The target is a SHOCT domain-containing protein from the Terrabacteria group.

Target sequence: MNFFRQLKEIFFMGHLSDLEKQMIERIDQAQDPELKQMYSELEKMLQRGTISEKGYAKMKAMIEERFYV

Starting antibody Fv, numbered sequentially along each chain: VH: QVQLVQSGAEVKETGESLNISCKVSGNSFTDNWISWVRQMPGNGLEWMGRIRPKNSRINYRPSFQGHVTISADKSTSTAYLQWRSLKASDTAMYYCARRIRVLSLDRDEYIIIVIWGQGTMVTVSS VL: EIVMTQSPLTLPVTPGAPASISCRSSQSVELSPDFILLDWYLQKPGQSPQLLIYLASNRASGVPDRFSGSGSGTDFTLKISRVEAEDVGVYYCMQRQRSADFGQGTRLEIK

All structures and binding outcomes here come from calculation, not from experiment.

The first mutant of the starting design combines heavy-chain R101N and L103W with light-chain L37V. Heavy-chain Arg101 forms a salt bridge with target Glu65, heavy-chain Leu103 lies against target Lys8, Glu9 and Phe12, and light-chain Leu37 touches target Phe67. The mutant is predicted to bind far more weakly. No reliable binding mode emerges; a lost charge pair or crowding by tryptophan could be responsible.

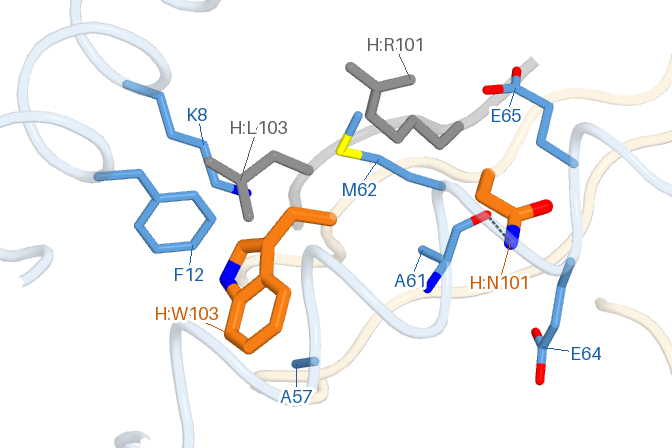
Heavy-chain R101N and L103W are shown near target Lys8, Phe12 and Glu65, with old side chains gray, new ones orange and target residues blue. In every panel, a dashed line is a polar contact in that particular model; the description keeps to bonds found in a majority of the models.

With the starting design still the current lead, heavy-chain R52V is paired with light-chain R96K. Heavy-chain Arg52 in CDR-H2 makes a salt bridge to target Asp28, while light-chain Arg96 in CDR-L3 bridges to target Glu64 and hydrogen-bonds to the nearby backbone. The pair is strongly disfavored by the calculation. Its contacts are uncertain, but valine cannot pair with an acid, and lysine may not reproduce arginine's hydrogen bonds.

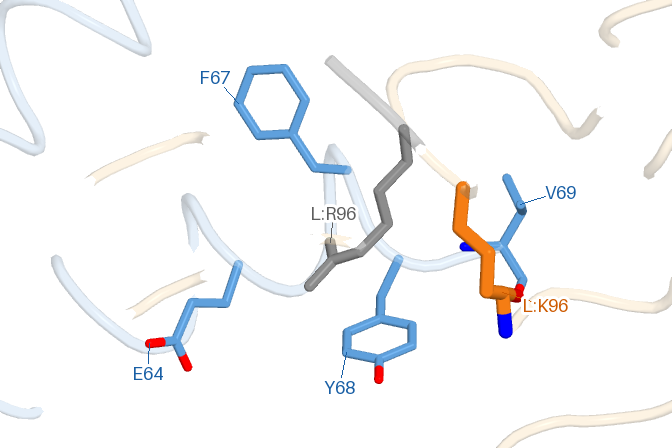
Light-chain R96K is shown with target Glu64, Phe67, Tyr68 and Val69.

Heavy-chain N32Q and R52L come next, with light-chain S99P. The original residues hydrogen-bond to target Glu65, Asp28 and Tyr68, respectively, the serine through its backbone. Predicted binding is greatly reduced, and the antibody cannot be placed with confidence. The charge facing target Asp28 is again removed, and proline may also distort CDR-L3.

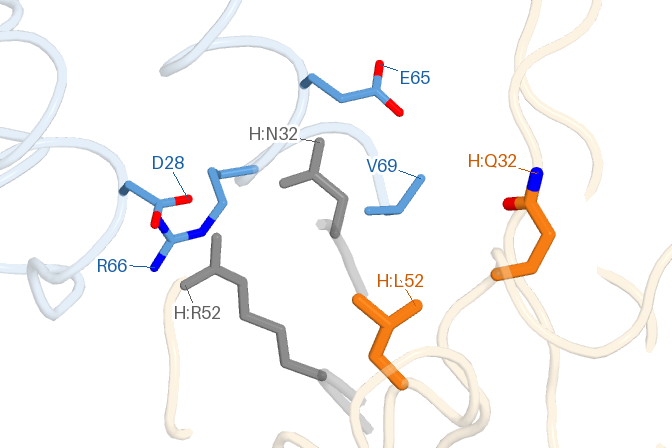
Heavy-chain R52L and N32Q appear beside target Asp28, Glu65 and Arg66.

Heavy-chain L103N and Y110P alter CDR-H3 residues that both contact target Glu9 and Phe12; the tyrosine also hydrogen-bonds to target Glu9 and Lys58. The combination is predicted to be highly deleterious. No dependable structure results, though loss of nonpolar cover over target Phe12 and a proline-constrained loop are plausible causes.

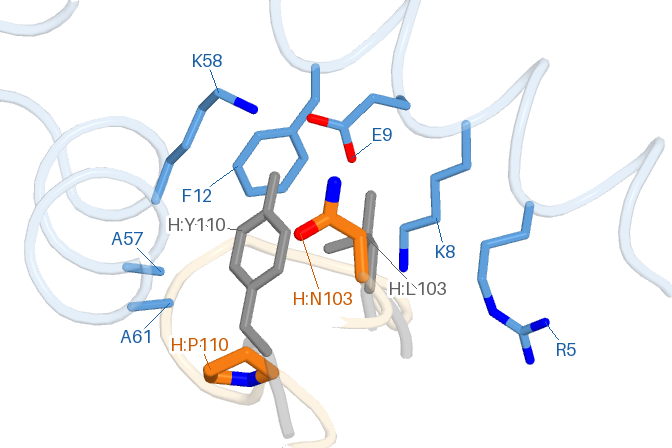
Heavy-chain Y110P and L103N are overlaid on the current lead's pose, near target Glu9, Phe12 and Lys58.

Another mutant carries heavy-chain R57F, Y110L and I112A. The arginine touches target Gln31, the tyrosine spans target Phe12, Ala57 and Ala61, and the isoleucine meets target Ala61 and Glu64. These mutations are predicted to destabilize the complex severely. The new contacts cannot be assigned, but the smaller CDR-H3 side chains may leave a gap around target Ala61.

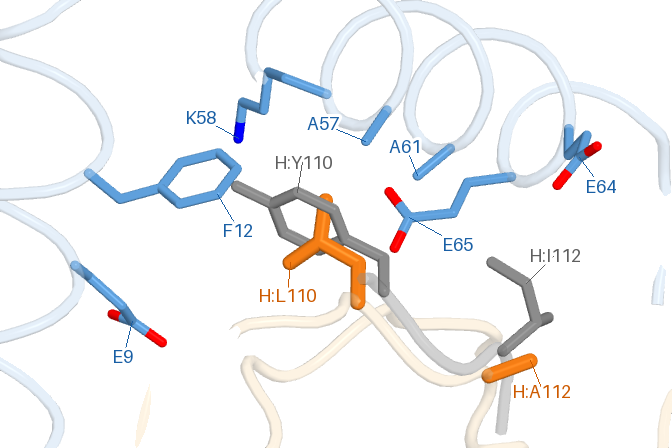
Heavy-chain Y110L and I112A are drawn with target Phe12, Ala61 and Glu64.

Heavy-chain R99W, I100R and R101Y change consecutive CDR-H3 positions. The original arginines pair with target Glu64 and Glu65, whereas the isoleucine only grazes the latter. Predicted binding is reduced. Heavy-chain Trp99 rests on target Val69 and heavy-chain Tyr101 on target Ala61, Glu64 and Glu65, while the new arginine hardly engages. Losing these salt bridges, along with that between heavy-chain Arg50 and target Asp32, probably outweighs the aromatic packing.

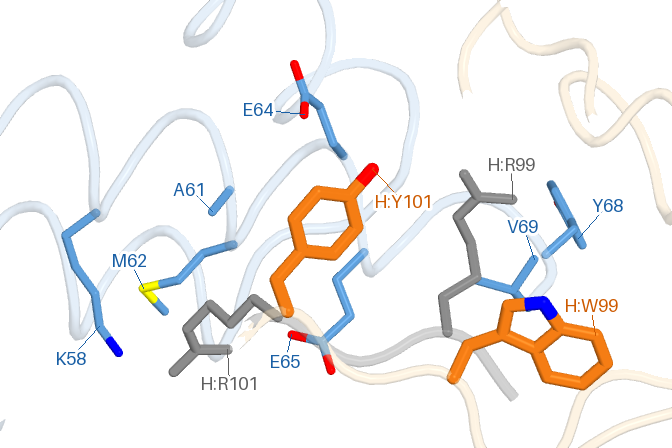
Heavy-chain R101Y and R99W are shown against target Ala61, Glu64, Glu65 and Val69.

In the heavy-chain R57Y, D106E and I112Y mutant, the replaced arginine contacts target Gln31, the aspartate brushes target Lys8, and the isoleucine sits against target Ala61 and Glu64. The calculation strongly disfavors it. Heavy-chain Tyr112 gains a hydrogen bond to target Glu64, but heavy-chain Tyr57 has no stable partner and heavy-chain Glu106 stays peripheral. Hydrogen bonds to target Lys58 and Glu65 and the salt bridge to target Asp32 are lost, suggesting that added bulk disturbs other contacts.

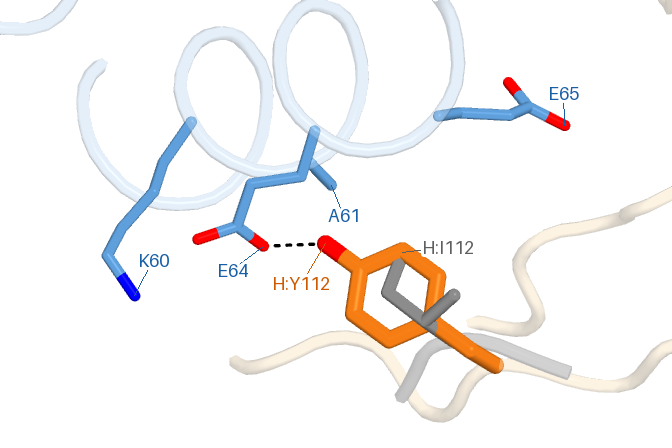
Heavy-chain I112Y appears with target Lys60, Ala61, Glu64 and Glu65.

Heavy-chain R52L is next combined with light-chain F35Y and Q97W. The arginine pairs with target Asp28, the CDR-L1 phenylalanine lies against target Lys36, Tyr39 and Phe67, and the glutamine backbone hydrogen-bonds to target Lys36. Much weaker binding is predicted, with no well-defined arrangement of the partners. The missing salt bridge may contribute, although the larger light-chain residues could also interfere.

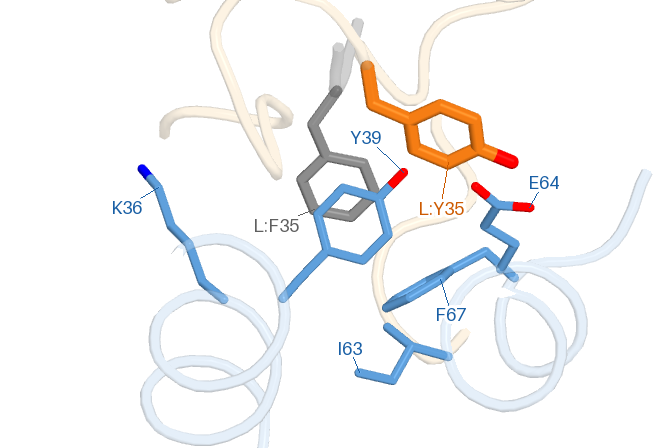
Light-chain F35Y is shown among target Lys36, Tyr39 and Phe67.

Heavy-chain R52V and light-chain R96I replace the arginines facing target Asp28 and Glu64 with branched hydrocarbons. Predicted binding falls sharply. The modelled complex is too uncertain to interpret, but both target acids would presumably lose a countercharge.

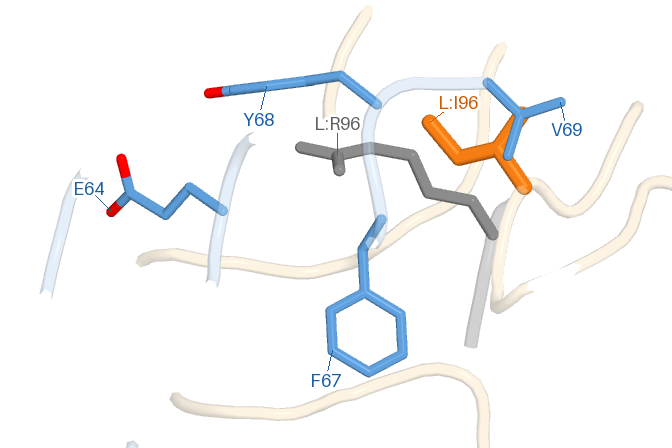
Light-chain R96I is drawn beside target Glu64, Phe67 and Tyr68.

Heavy-chain N32Y and S104D affect a CDR-H1 asparagine that hydrogen-bonds to target Glu65 and a CDR-H3 serine whose backbone bonds to target Lys8. Together they are predicted to be strongly deleterious. No trustworthy contacts are available to explain this; tyrosine may simply be too large for the asparagine's site.

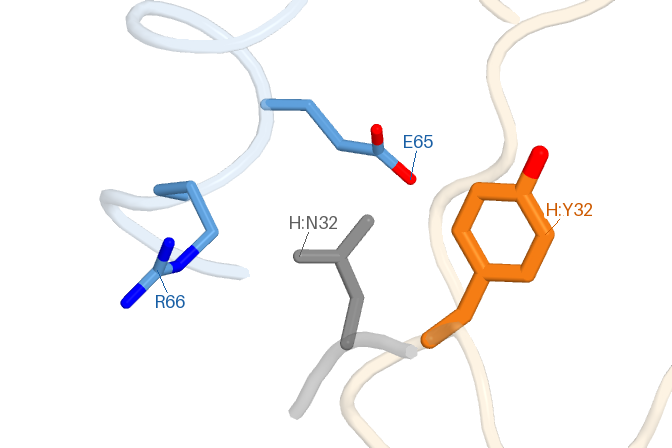
Heavy-chain N32Y appears near target Glu65 and Arg66.

The next mutant joins heavy-chain R50Y and Y110F to light-chain D34N. The arginine bridges to target Asp32, the tyrosine hydrogen-bonds to target Glu9 and Lys58, and the aspartate sits near the like-charged target Glu43. The set is predicted to destabilize the complex greatly, and its geometry is unresolved. Any relief of repulsion seems insufficient to offset removal of the arginine charge and tyrosine hydroxyl.

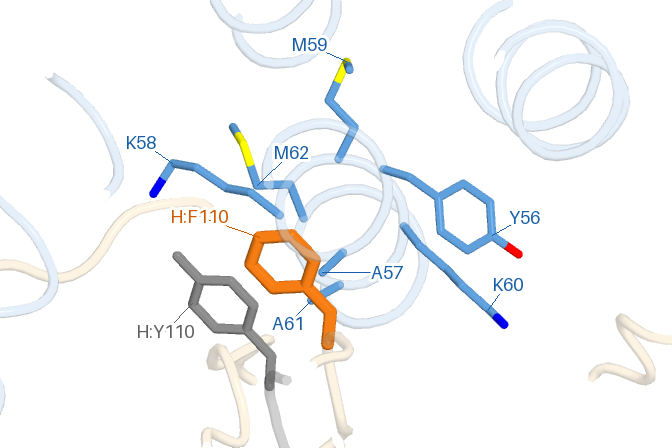
Heavy-chain Y110F is superimposed on the current lead's pose, beside target Ala57, Lys58 and Ala61.

Heavy-chain R50L accompanies light-chain F35Y and S99G. The arginine engages target Asp32, Arg66 and Tyr68, the phenylalanine meets target Lys36, Tyr39 and Phe67, and the serine touches target Tyr68. This mutant is predicted to bind more weakly. The antibody shifts: heavy-chain Leu50 contacts target Val69, light-chain Gly99 only skims that residue, and light-chain Tyr35 lies against target Tyr39 and Glu64. Loss of the arginine's polar anchoring may permit the slippage.

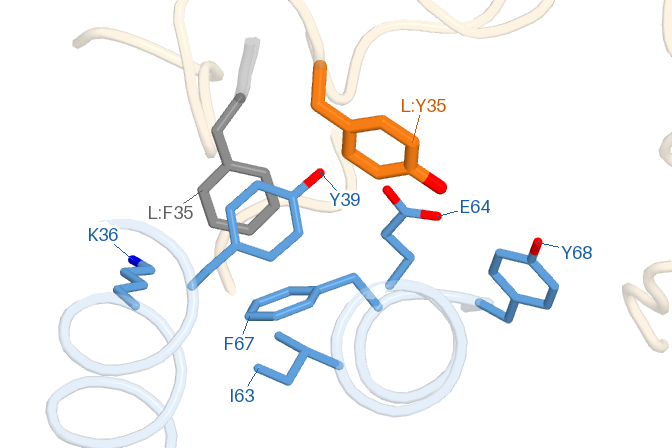
Light-chain F35Y is shown with target Tyr39, Glu64 and Phe67.

Heavy-chain R99D and R101K, with light-chain L37A, change partners of target Glu64, Glu65 and Phe67, respectively. The mutant is disfavored by the calculation. It docks differently, with heavy-chain Asp99 scarcely reaching target Val69, heavy-chain Lys101 on target Tyr68, and light-chain Ala37 on target Phe67 and Tyr68. Placing an acid opposite the target's glutamates probably discourages the original orientation.

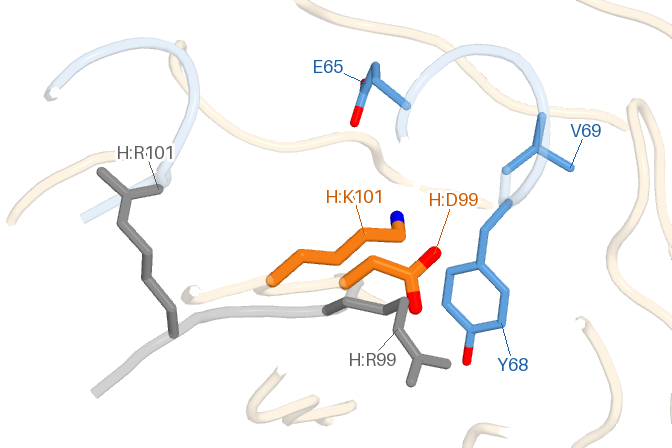
Heavy-chain R101K and R99D appear near target Glu65, Tyr68 and Val69, with the current lead overlaid on the mutant's pose.

Heavy-chain V102I and L103I and light-chain S99G are then introduced, still in the starting design. The valine touches target Arg5, the leucine covers target Lys8, Glu9 and Phe12, and the serine contacts target Tyr68. Predicted binding is improved, and this mutant becomes the current lead. Both isoleucines lie against target Arg5, and heavy-chain Ile103 keeps target Lys8 and Phe12. The glycine preserves the backbone hydrogen bond to target Tyr68, while target Val69 gains packing from heavy-chain Ala97 and a hydrogen bond from light-chain Tyr41. Modest reshaping with the salt bridges intact may improve the fit, but no single mutation can be credited, and light-chain S99G also occurs in a disfavored mutant.

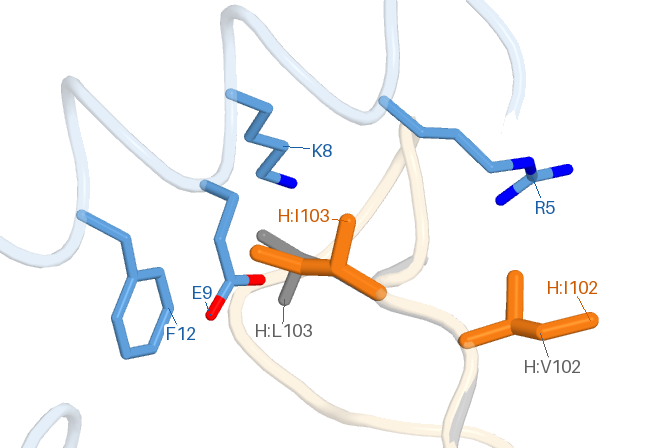
Heavy-chain L103I and V102I are drawn with target Arg5, Lys8, Glu9 and Phe12.

On this background, heavy-chain S104T is paired with light-chain L31F. The serine backbone hydrogen-bonds to target Lys8, and the CDR-L1 leucine touches target Lys36. The mutant is predicted to bind more tightly and replaces the current lead. Threonine retains the backbone bond, while phenylalanine extends across target Lys36, Gln37 and Ser40. New hydrogen bonds link light-chain Ser32 to target Ser40 and light-chain Gln97 to target Lys36. Broader coverage of this helix is a likely reason, although the mutations are not tested separately.

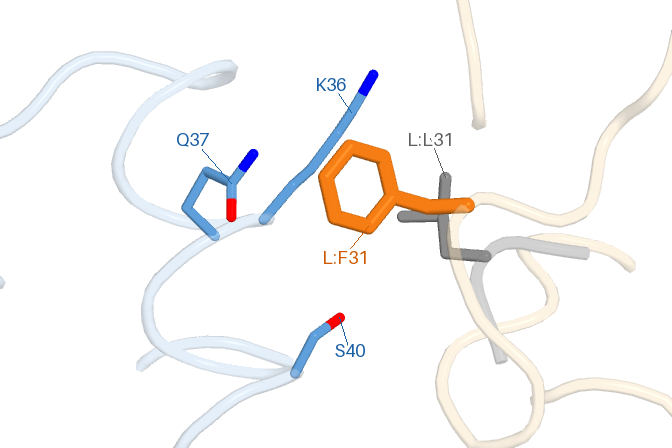
Light-chain L31F is shown against target Lys36, Gln37 and Ser40.

Heavy-chain R52K and light-chain S32N and M94D are applied to the current lead, in which the arginine pairs with target Asp28, the serine bonds to target Ser40, and the methionine contacts target Val69. Predicted binding is greatly reduced. The antibody adopts another orientation, where neither the lysine nor the aspartate holds a steady contact and the asparagine only brushes target Tyr39. A charge in the nonpolar site for target Val69 may be costly, and lysine may substitute poorly for arginine.

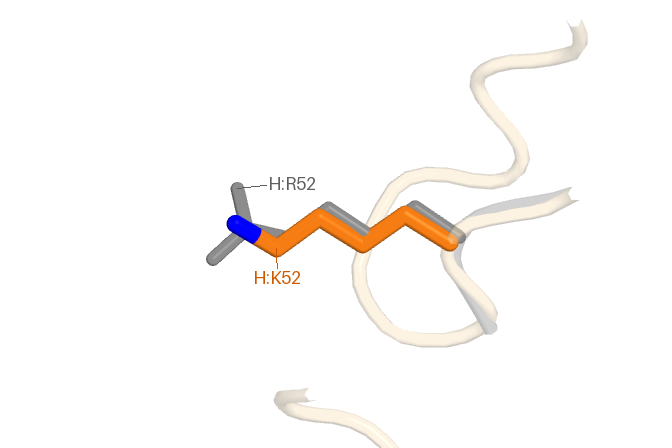
Heavy-chain R52K is shown with the current lead superimposed on the mutant's pose.

The best design overall carries heavy-chain V102I, L103I and S104T with light-chain L31F and S99G. Its interface is modelled with confidence, and it is predicted to bind more tightly than the starting design.

Final sequence: VH: QVQLVQSGAEVKETGESLNISCKVSGNSFTDNWISWVRQMPGNGLEWMGRIRPKNSRINYRPSFQGHVTISADKSTSTAYLQWRSLKASDTAMYYCARRIRIITLDRDEYIIIVIWGQGTMVTVSS VL: EIVMTQSPLTLPVTPGAPASISCRSSQSVEFSPDFILLDWYLQKPGQSPQLLIYLASNRASGVPDRFSGSGSGTDFTLKISRVEAEDVGVYYCMQRQRGADFGQGTRLEIK

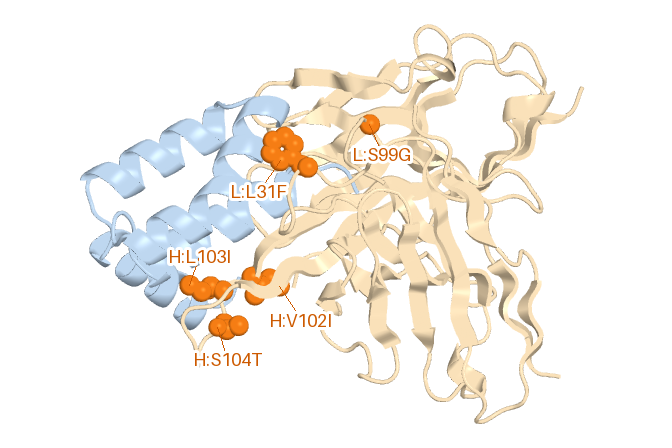
The final complex is shown with the target pale blue, the antibody pale orange and the mutated side chains as orange spheres.

The predictions favor a binder that meets this target's acids with arginines: heavy-chain Arg50 and Arg52 for target Asp32 and Asp28, heavy-chain Arg99 and light-chain Arg96 for target Glu64, and heavy-chain Arg101 for target Glu65. Every mutant that replaces one is disfavored, even with lysine, although each also carries other mutations.

Around these charges, the favored designs keep a compact polar residue, heavy-chain Asn32, beside target Glu65. They place aliphatic side chains at heavy-chain positions 102 and 103 along target Arg5 to Phe12, and heavy-chain Tyr110 and Ile112 over target Ala61. Nonpolar light-chain Phe35, Leu37 and Met94, with heavy-chain Trp47, receive target Phe67 to Val69.

Predicted gains come from combinations of conservative CDR-H3 mutations with glycine at light-chain position 99 or an aromatic ring at light-chain position 31, all preserving the backbone hydrogen bonds. The calculations argue against trading salt bridges for hydrophobic bulk, putting proline in contact loops, removing the ring or hydroxyl of heavy-chain Tyr110, and placing acids near target Glu64 or Val69.